# Editing a nanobody against a viral glutaredoxin

Our target is a viral glutaredoxin: MKIEIYGIPEELFKCPGCIAAVDFCKSYSFDYEFIPVLIKDESPIGFRYDIERIDECKTRANKDTRPRQYPQIFVDDKWIGGYQTFKEKYEAGEL

Our starting binder is a nanobody, numbered sequentially along its chain: QGQLVESGGGLVQPGGSLRLSCADAGDKSGLFMLAWYRQAPGKERELVARISDSGYPYYADFVKGRFTISRDNAKSTLYLQMNSLKPEDTAMYYCARIELDLDAFYFYAYWGQGTRVTVSA

This is the structural model for those sequences.
Amino acid sequence: MKIEIYGIPEELFKCPGCIAAVDFCKSYSFDYEFIPVLIKDESPIGFRYDIERIDECKTRANKDTRPRQYPQIFVDDKWIGGYQTFKEKYEAGEL
Amino acid sequence: QGQLVESGGGLVQPGGSLRLSCADAGDKSGLFMLAWYRQAPGKERELVARISDSGYPYYADFVKGRFTISRDNAKSTLYLQMNSLKPEDTAMYYCARIELDLDAFYFYAYWGQGTRVTVSA
């Protein structure tokens, strides 16, 4: 099972769903990739949105607009949605 | 730009302590972070610490546990407790409010005017 989590690193902003998705994967020892949608830059703030990763996520999820809510989770290249949907589908044996 | 007002800077001996304050630092609505930056003469402005709207802190590596960022939401005030101060901590310290624009996927920063910290024997 290949799991990819587009998300916000917890050291930058509060993302309870991102933290929960990562913790869920760790508790089951799943292989997963965390794909940050924020990246470091040279601005006085020190980071910015990674627009390329956000547009990649939008395209993979077949959406018309950039996702504002995170995480966005993919399992075997299929868009699942957020953490709650991921958890529920796994527990129901639907992944 | 004049909404953030820093105070608490001064002259202190090495090993001493100061507590910086930033008035009107917080709006409890929207997504934002609060931060302290510093700028020494001839150097670029650098992050010291930041704290998320949920209270989650981040510290620059040079802090090494000497500083503590905190906020008092009831007073809309941001703090930086600075302990074990060293001469290399001498700088102008700036309060910042960093807001997130979800429509533009962009961060905006609002800066205070700064408070001077001098650490010398």
């Amino acid at each position: 099972m290949k799991i990819e989590i587009y998300g916000i690193p917890e050291e930058l902003f509060k993302c309870p769903g991102c933290i929960a998705a990562v913790d869920f994967c760790k508790s089951y020892s799943f292989d997963y990739e965390f794909i940050p949608v924020l990246i470091k830059d040279e601005s006085p703030i020190g980071f910015r949105y990674d627009i390329e990763r956000i547009d990649e996520c939008k395209t993979r999820a077949n959406k018309d607009t950039r996702p504002r809510q995170y995480p966005q989770i993919f399992v075997d290249d299929k868009w699942i949605g957020g953490y709650q949907t991921f958890k529920e589908k796994y527990e129901a044996g639907e992944l | 730009q004049g909404q953030l007002v820093e105070s608490g800077g001064g002259l202190v001996q090495p090993g001493g302590s100061l507590r910086l304050s930033c008035a009107d630092a917080g709006d409890k609505s929207g997504l934002f972070m609060l931060a302290w930056y510093r700028q020494a003469p001839g150097k670029e402005r650098e992050l010291v610490a930041r704290i998320s709207d949920s209270g989650y802190p981040y510290y620059a590596d040079f802090v090494k546990g000497r500083f503590t960022i905190s906020r008092d939401n009831a007073k809309s005030t941001l703090y930086l407790q600075m302990n074990s101060l060293k001469p290399e901590d001498t700088a102008m310290y700036y309060c910042a409010r960093i807001e997130l624009d979800l429509d533009a996927f962009y961060f905006y920063a609002y800066w205070g005017q700064g408070t001077r910290v001098t650490v010398s024997a």

Every structure and binding outcome here comes from computation, and none has been measured.

## Leucine in place of Met33, phenylalanine in place of Tyr58, asparagine in place of Leu102, arginine in place of Phe107

Given these four edits, the model would expect greatly diminished binding. It cannot place this binder reliably, so we have only the old contacts to go on. Phe107, in the binder's CDR3 loop, starts out against the target's Phe13, Leu38, Phe47, Arg48 and Tyr49. A charged arginine probably suits that largely oily patch poorly, though the other edits may share the blame. The starting design remains our template, the best so far, on which we make the next edits.

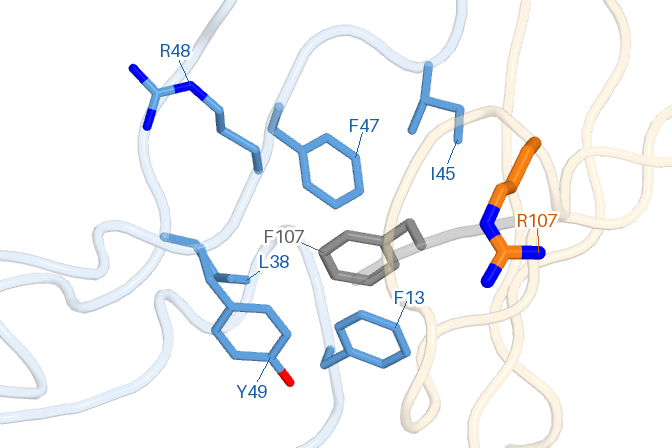
Arginine in place of Phe107, overlaid on the earlier pose near target Phe13, Phe47 and Tyr49, with the old side chain gray, the new one orange and target residues blue. Here and below, any dashes link polar atoms that lie close in one sampled model; only those that persist from model to model count as bonds in the text.

## Alanine in place of Ser54, tyrosine in place of Phe105

Here's the takeaway for Ala54 and Tyr105: predicted binding improves greatly. Alanine rests against target Lys14, just as serine does. Tyrosine keeps a ring against the target's Tyr49, Ile54 and Arg66, and adds hydrogen bonds to its Tyr70 and Pro67 backbone. The new hydroxyl is a plausible explanation, although we cannot separate the edits. Both enter the template.

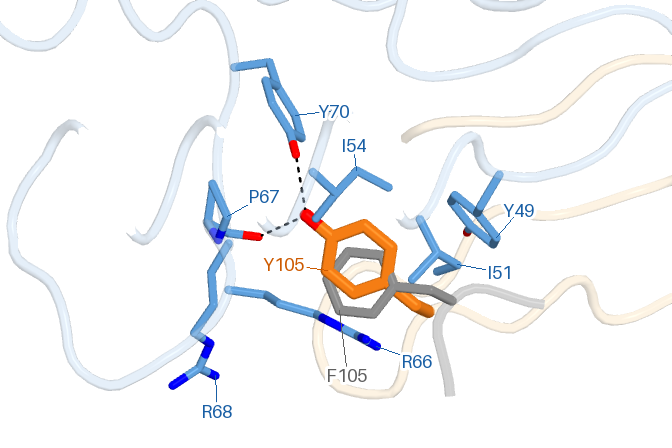
Tyrosine in place of Phe105, among target Tyr49, Ile54, Pro67 and Tyr70.

## Aspartate in place of Glu99, glycine in place of Tyr106

The change to Asp99 and Gly106 is predicted to be roughly neutral for binding. Neither acid at 99 holds a lasting contact with the target. Position 106 hydrogen-bonds to target Tyr49 through its backbone, which glycine can also do. We keep the template.

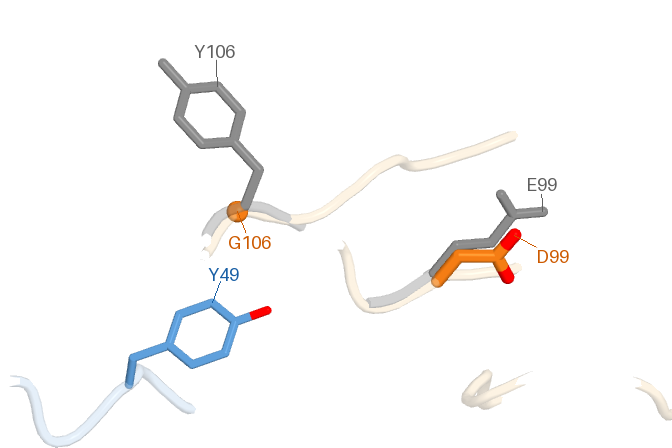
Glycine in place of Tyr106 and aspartate in place of Glu99, with target Tyr49.

## Methionine in place of Leu31, phenylalanine in place of Tyr56

With Met31 and Phe56, the model has the target engaged better than by the template. In CDR1, leucine only grazes the target's Ile8, Phe13 and Lys14, while the longer, flexible methionine settles against them. Phenylalanine gives up a hydrogen bond to target Glu10 but keeps the ring's packing. The closer fit at 31 may outweigh that loss. We carry both forward.

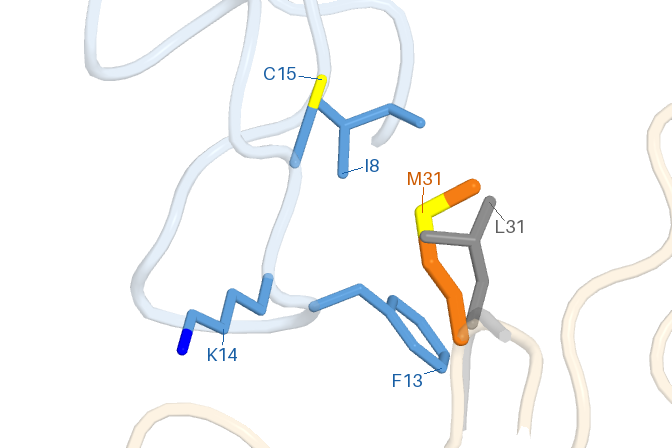
Methionine in place of Leu31, beside target Ile8, Phe13, Lys14 and Cys15.

## Leucine in place of Met31, tyrosine in place of Ser52, arginine in place of Phe56, tryptophan in place of Leu100

This set of changes badly hurts predicted binding. Tyr52 reaches the target's Phe13 and Lys14, but Leu31 falls out of contact, Arg56 loses the packing against target Glu10 and Glu11, and Trp100 leaves target Tyr49. The added bulk may be shifting the whole binder. The template stands.

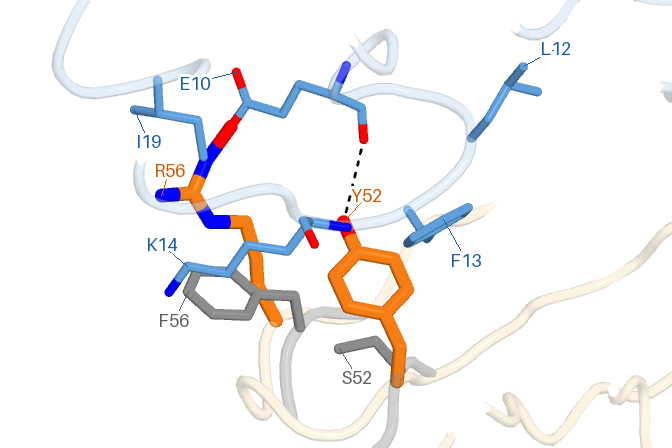
Tyrosine in place of Ser52 and arginine in place of Phe56 near target Leu12, Phe13 and Lys14, with the old binder overlaid on the new pose.

## Serine in place of Leu100, phenylalanine in place of Leu102

Given Ser100 and Phe102, the model would expect weaker binding. Serine hydrogen-bonds to target Tyr49 but no longer covers target Phe13. Phenylalanine spreads over more of the target, yet the binder's Asp101 and Tyr106 lose their backbone hydrogen bonds to Tyr49. Broader contact apparently does not repay these losses, and we keep neither edit.

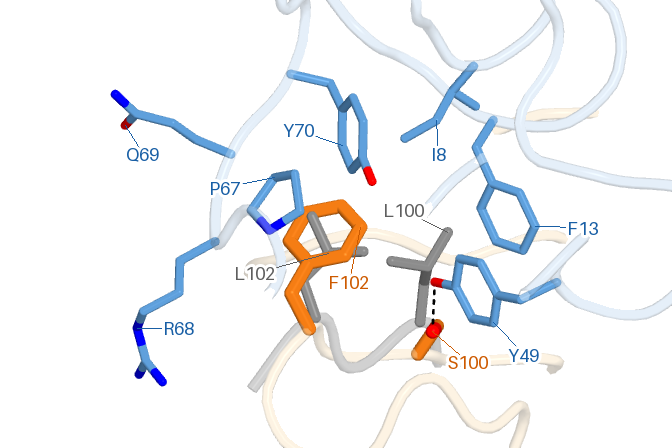
Phenylalanine in place of Leu102 and serine in place of Leu100, with target Phe13, Tyr49 and Tyr70.

## Serine in place of Met33, isoleucine in place of Pro57, aspartate in place of Tyr58, valine in place of Ala109

The takeaway for these four edits is that computed binding improves. Asp58 forms a salt bridge with target Lys40, where the template's tyrosine has no stable partner. Ser33 keeps contact with the target's Phe13 while releasing its Leu12 and Phe47. Ile57 makes no persistent contact, and Val109 just brushes target Ile45. The charge pair is our likeliest explanation, but it isn't tested alone. All four join the template.

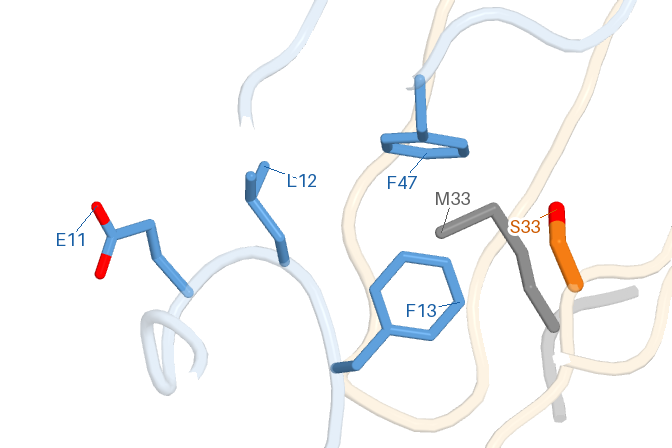
Serine in place of Met33, near target Leu12, Phe13 and Phe47.

## Tyrosine in place of Ala54, alanine in place of Tyr105

The change to Tyr54 and Ala105 hurts modelled binding severely. Alanine still touches target Tyr49, but the ring's wider packing is gone, along with its hydrogen bonds to target Pro67 and Tyr70. Position 54 trades the target's Phe13 for its Glu10, Lys14 and Ile19. Losing the ring at 105 probably matters most, though both edits could contribute. We leave them behind.

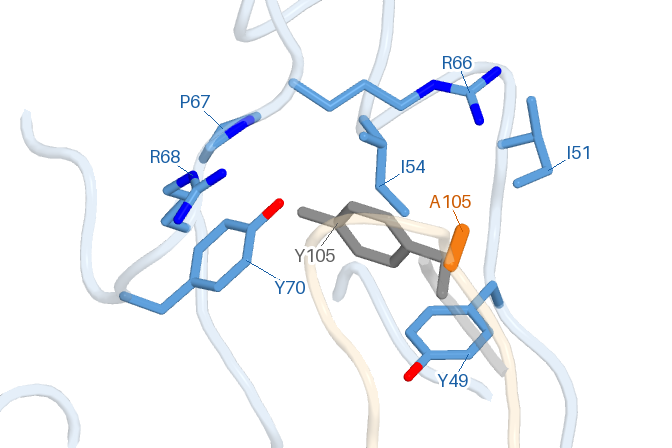
Alanine in place of Tyr105, facing target Tyr49, Ile54, Pro67 and Tyr70.

## Glutamate in place of Asp58, glycine in place of Phe107

With Glu58 and Gly107, the target is predicted to be engaged far worse than by the template. Glycine has no side chain to fill the space beside the target's Leu38, Ile45, Phe47, Arg48 and Tyr49. Glutamate keeps the charge but loses the salt bridge to target Lys40, suggesting that length matters too. Neither is retained.

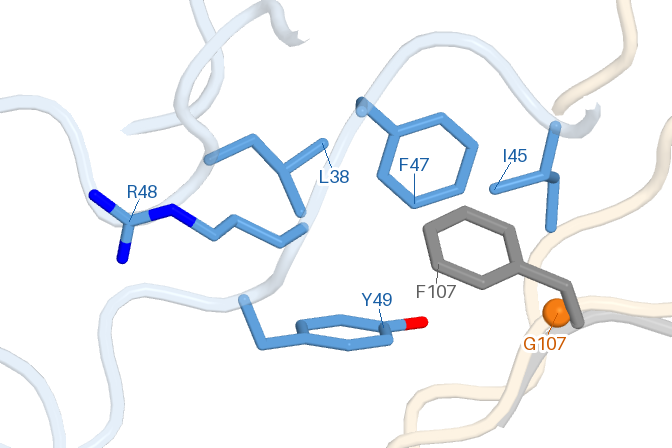
Glycine in place of Phe107, beside target Leu38, Ile45, Phe47 and Tyr49.

## Phenylalanine in place of Ala54, tryptophan in place of Asp58, tyrosine in place of Leu102, glutamine in place of Asp103

Given this combination, the model would expect much weaker binding. Trp58 still touches target Lys40, and Gln103 hydrogen-bonds to target Arg68, but neither can preserve the salt bridge it replaces. Phe54 leaves target Phe13, while Tyr102 keeps leucine's partners. Lost charge pairing and bulk at 54 are both reasonable suspects. We stay with the template.

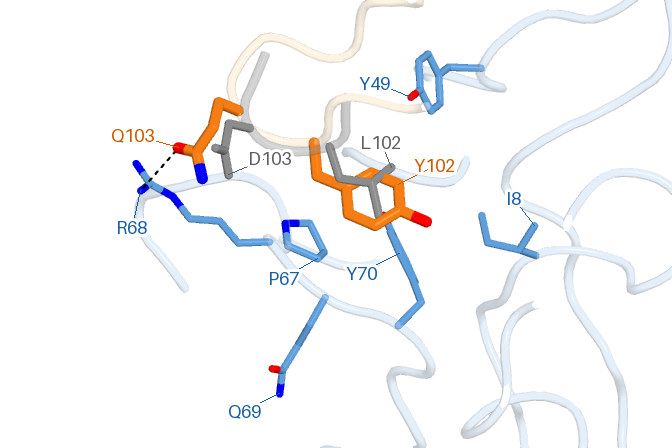
Tyrosine in place of Leu102 and glutamine in place of Asp103, near target Tyr49, Arg68 and Tyr70.

## Isoleucine in place of Ala54, glutamate in place of Asp58

Here's the takeaway for Ile54 and Glu58: predicted binding deteriorates. The branched isoleucine meets the target's Glu10 instead of its Phe13, and glutamate again only skims target Lys40. This stretch of CDR2 seems to suit the shorter side chains, which we keep.

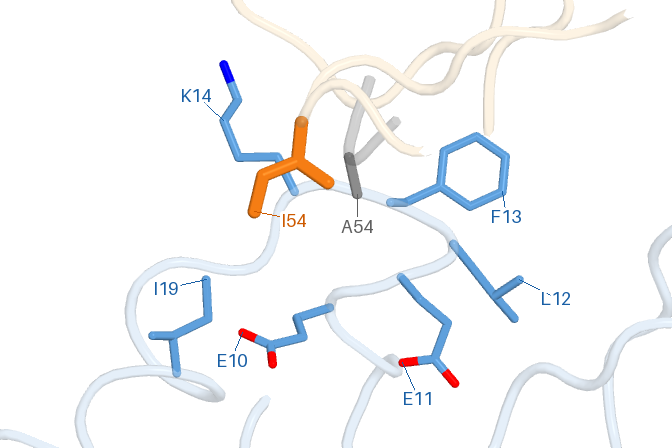
Isoleucine in place of Ala54, near target Glu10, Phe13 and Lys14.

## Glutamate in place of both Leu100 and Phe107

The change to Glu100 and Glu107 sharply hurts predicted binding, and no dependable placement emerges. In the template, Leu100 covers the target's Phe13 and Leu38, and Phe107 lies on the adjoining hydrophobic surface. Burying acids there would probably strip away their water with little in return. We discard this design.

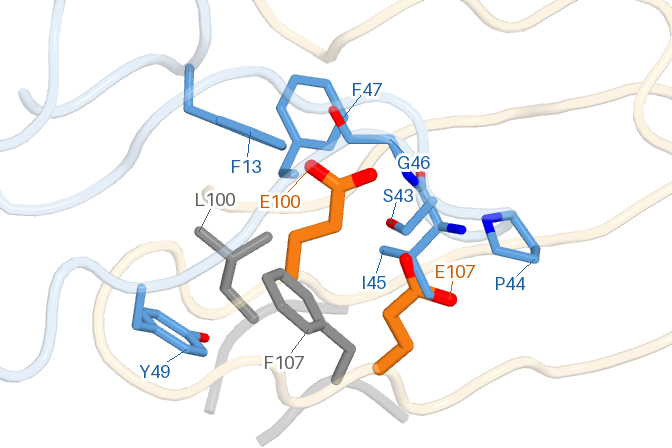
Glutamate in place of both Phe107 and Leu100, overlaid on the earlier pose near target Phe13, Ile45, Phe47 and Tyr49.

## Serine in place of Leu102

With Ser102 alone, the model has the target engaged worse than by the template. Leucine nestles against the target's Ile8, Tyr49, Arg68 and Tyr70, whereas serine makes only glancing contacts. The backbone hydrogen bond from binder Tyr106 to target Tyr49 also disappears, so leucine may both fill space and steady the loop. It stays.

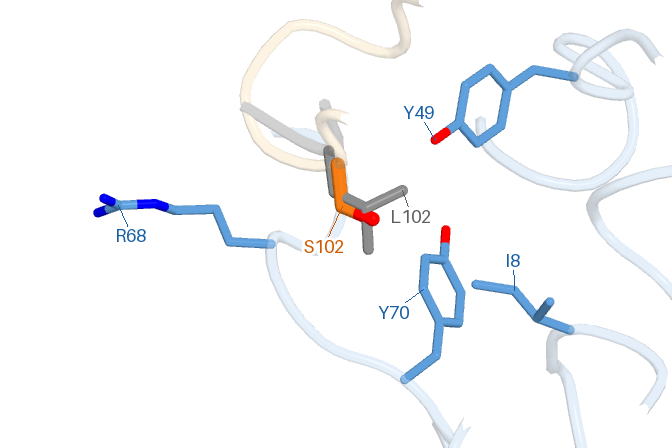
Serine in place of Leu102, among target Ile8, Tyr49, Arg68 and Tyr70.

## Tyrosine in place of Asp53

Given Tyr53, the model would expect diminished binding. Aspartate lies against the target's Phe13 and Lys14 and hydrogen-bonds to that lysine's backbone. Tyrosine retains only the packing against Lys14. A compact hydrogen-bond acceptor seems to fit better, and Asp53 remains.

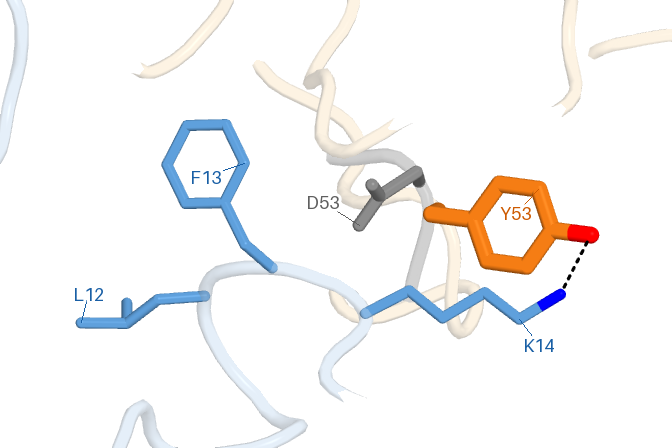
Tyrosine in place of Asp53, beside target Leu12, Phe13 and Lys14.

## Tyrosine in place of Ala54, glutamine in place of Asp58

The takeaway for Tyr54 and Gln58 is that modelled binding deteriorates. Tyrosine reaches the target's Lys14 and Ile19 but, like the other large residues tried here, loses its Phe13. Neutral glutamine cannot form the salt bridge to target Lys40. Either loss could explain the result, and the template is unchanged.

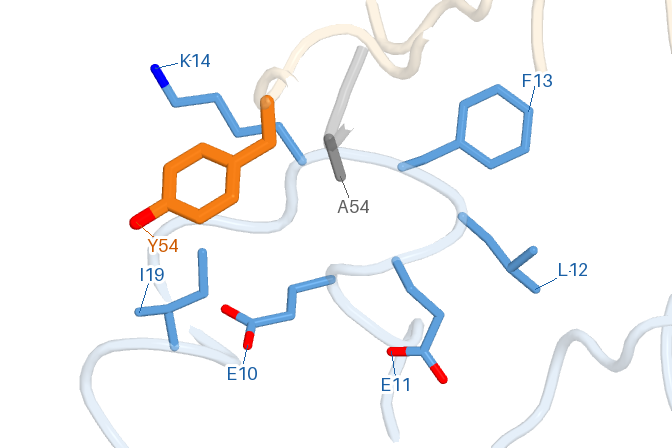
Tyrosine in place of Ala54, near target Phe13, Lys14 and Ile19.

## Tryptophan in place of Asp53, methionine in place of Tyr106

The change to Trp53 and Met106 is expected to hurt binding. Methionine preserves the backbone hydrogen bond to target Tyr49. Tryptophan leans on target Lys14 and Ile19 without aspartate's hydrogen bond, and both it and binder Met31 lose target Phe13. This echoes tyrosine at 53, making tryptophan the likelier cause. We adopt neither.

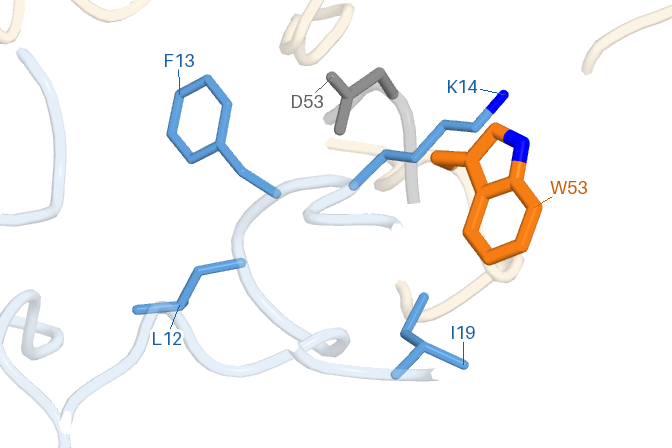
Tryptophan in place of Asp53, with target Phe13, Lys14 and Ile19.

## Histidine in place of Tyr108

With His108, the target is predicted to be engaged better than by the template. Neither side chain makes a sustained contact with the target, so the contacts don't explain the gain. We carry histidine forward.

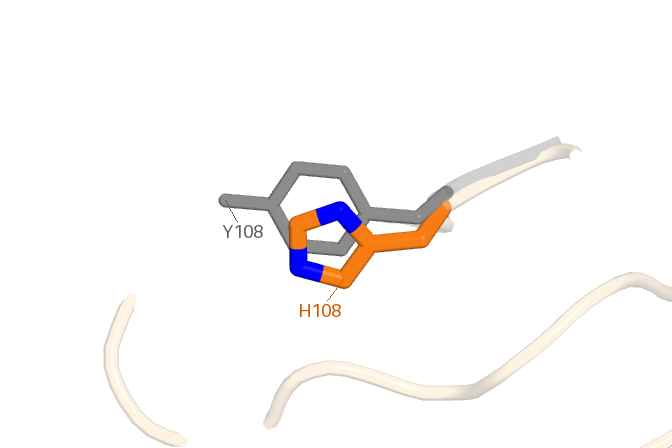
Histidine in place of Tyr108, with no target residue close enough to draw.

## Isoleucine in place of Phe56, alanine in place of Ile57

Given Ile56 and Ala57, the model would expect weaker binding. In this template, Phe56 spans the target's Leu12, Lys40 and Phe47, while isoleucine meets only its Glu11. Binder Arg50 and Ser52 also lose hydrogen bonds to the target backbone. Position 57 has no regular partner either way, which points toward the missing ring. We keep the template.

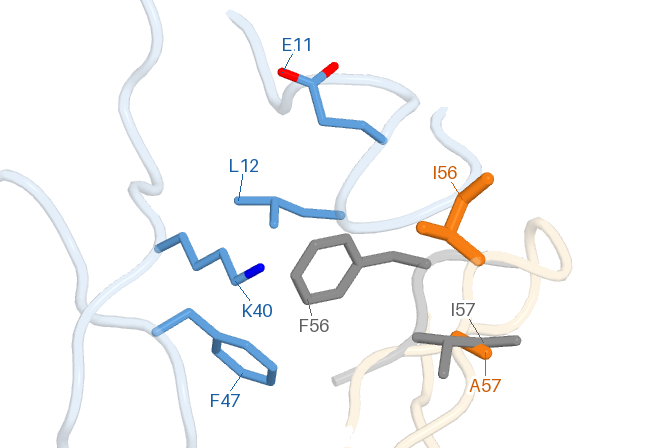
Isoleucine in place of Phe56 and alanine in place of Ile57, near target Glu11, Leu12, Lys40 and Phe47.

## The resulting design and its interface

Our best design overall is the template that gains His108, and its predicted binding is far better than the start's. It also carries Met31, Ser33, Ala54, Phe56, Ile57, Asp58, Tyr105 and Val109, and its interface is modelled with confidence.

Here is its sequence: QGQLVESGGGLVQPGGSLRLSCADAGDKSGMFSLAWYRQAPGKERELVARISDAGFIDYADFVKGRFTISRDNAKSTLYLQMNSLKPEDTAMYYCARIELDLDAYYFHVYWGQGTRVTVSA

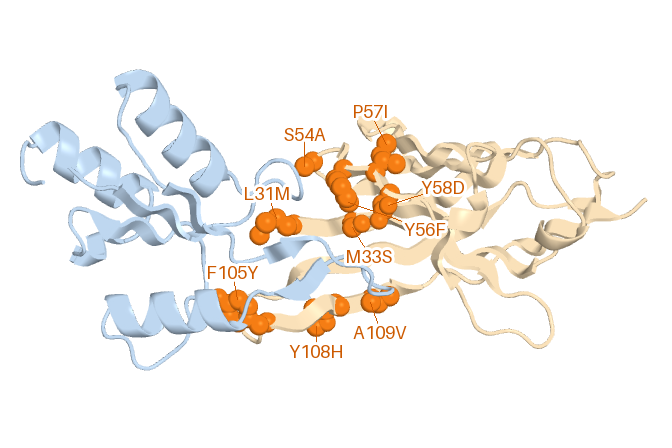
The whole final complex, with the target pale blue, the binder pale orange and side chains that differ from the start as orange spheres.

So what does this target want? In CDR3, the predictions favor hydrophobic side chains around target Tyr49: leucines at 100 and 102, phenylalanine at 107, and a tyrosine at 105 that both packs and hydrogen-bonds. Position 106 contributes through its backbone, and histidine is favored at 108 for reasons we cannot see.

Around target Phe13 and Lys14, they favor a flexible methionine at 31, a hydrogen-bonding aspartate at 53 and a small alanine at 54. Near target Lys40, they favor a ring at 56 and a short acid at 58.

The predictions steer us away from charge at 100 or 107, bulk at 53 or 54, shrinking 102, 105 or 107, and breaking the salt bridge at 58. Only positions 53, 102 and 108 are tested alone, so the other preferences are inferences from edits made together.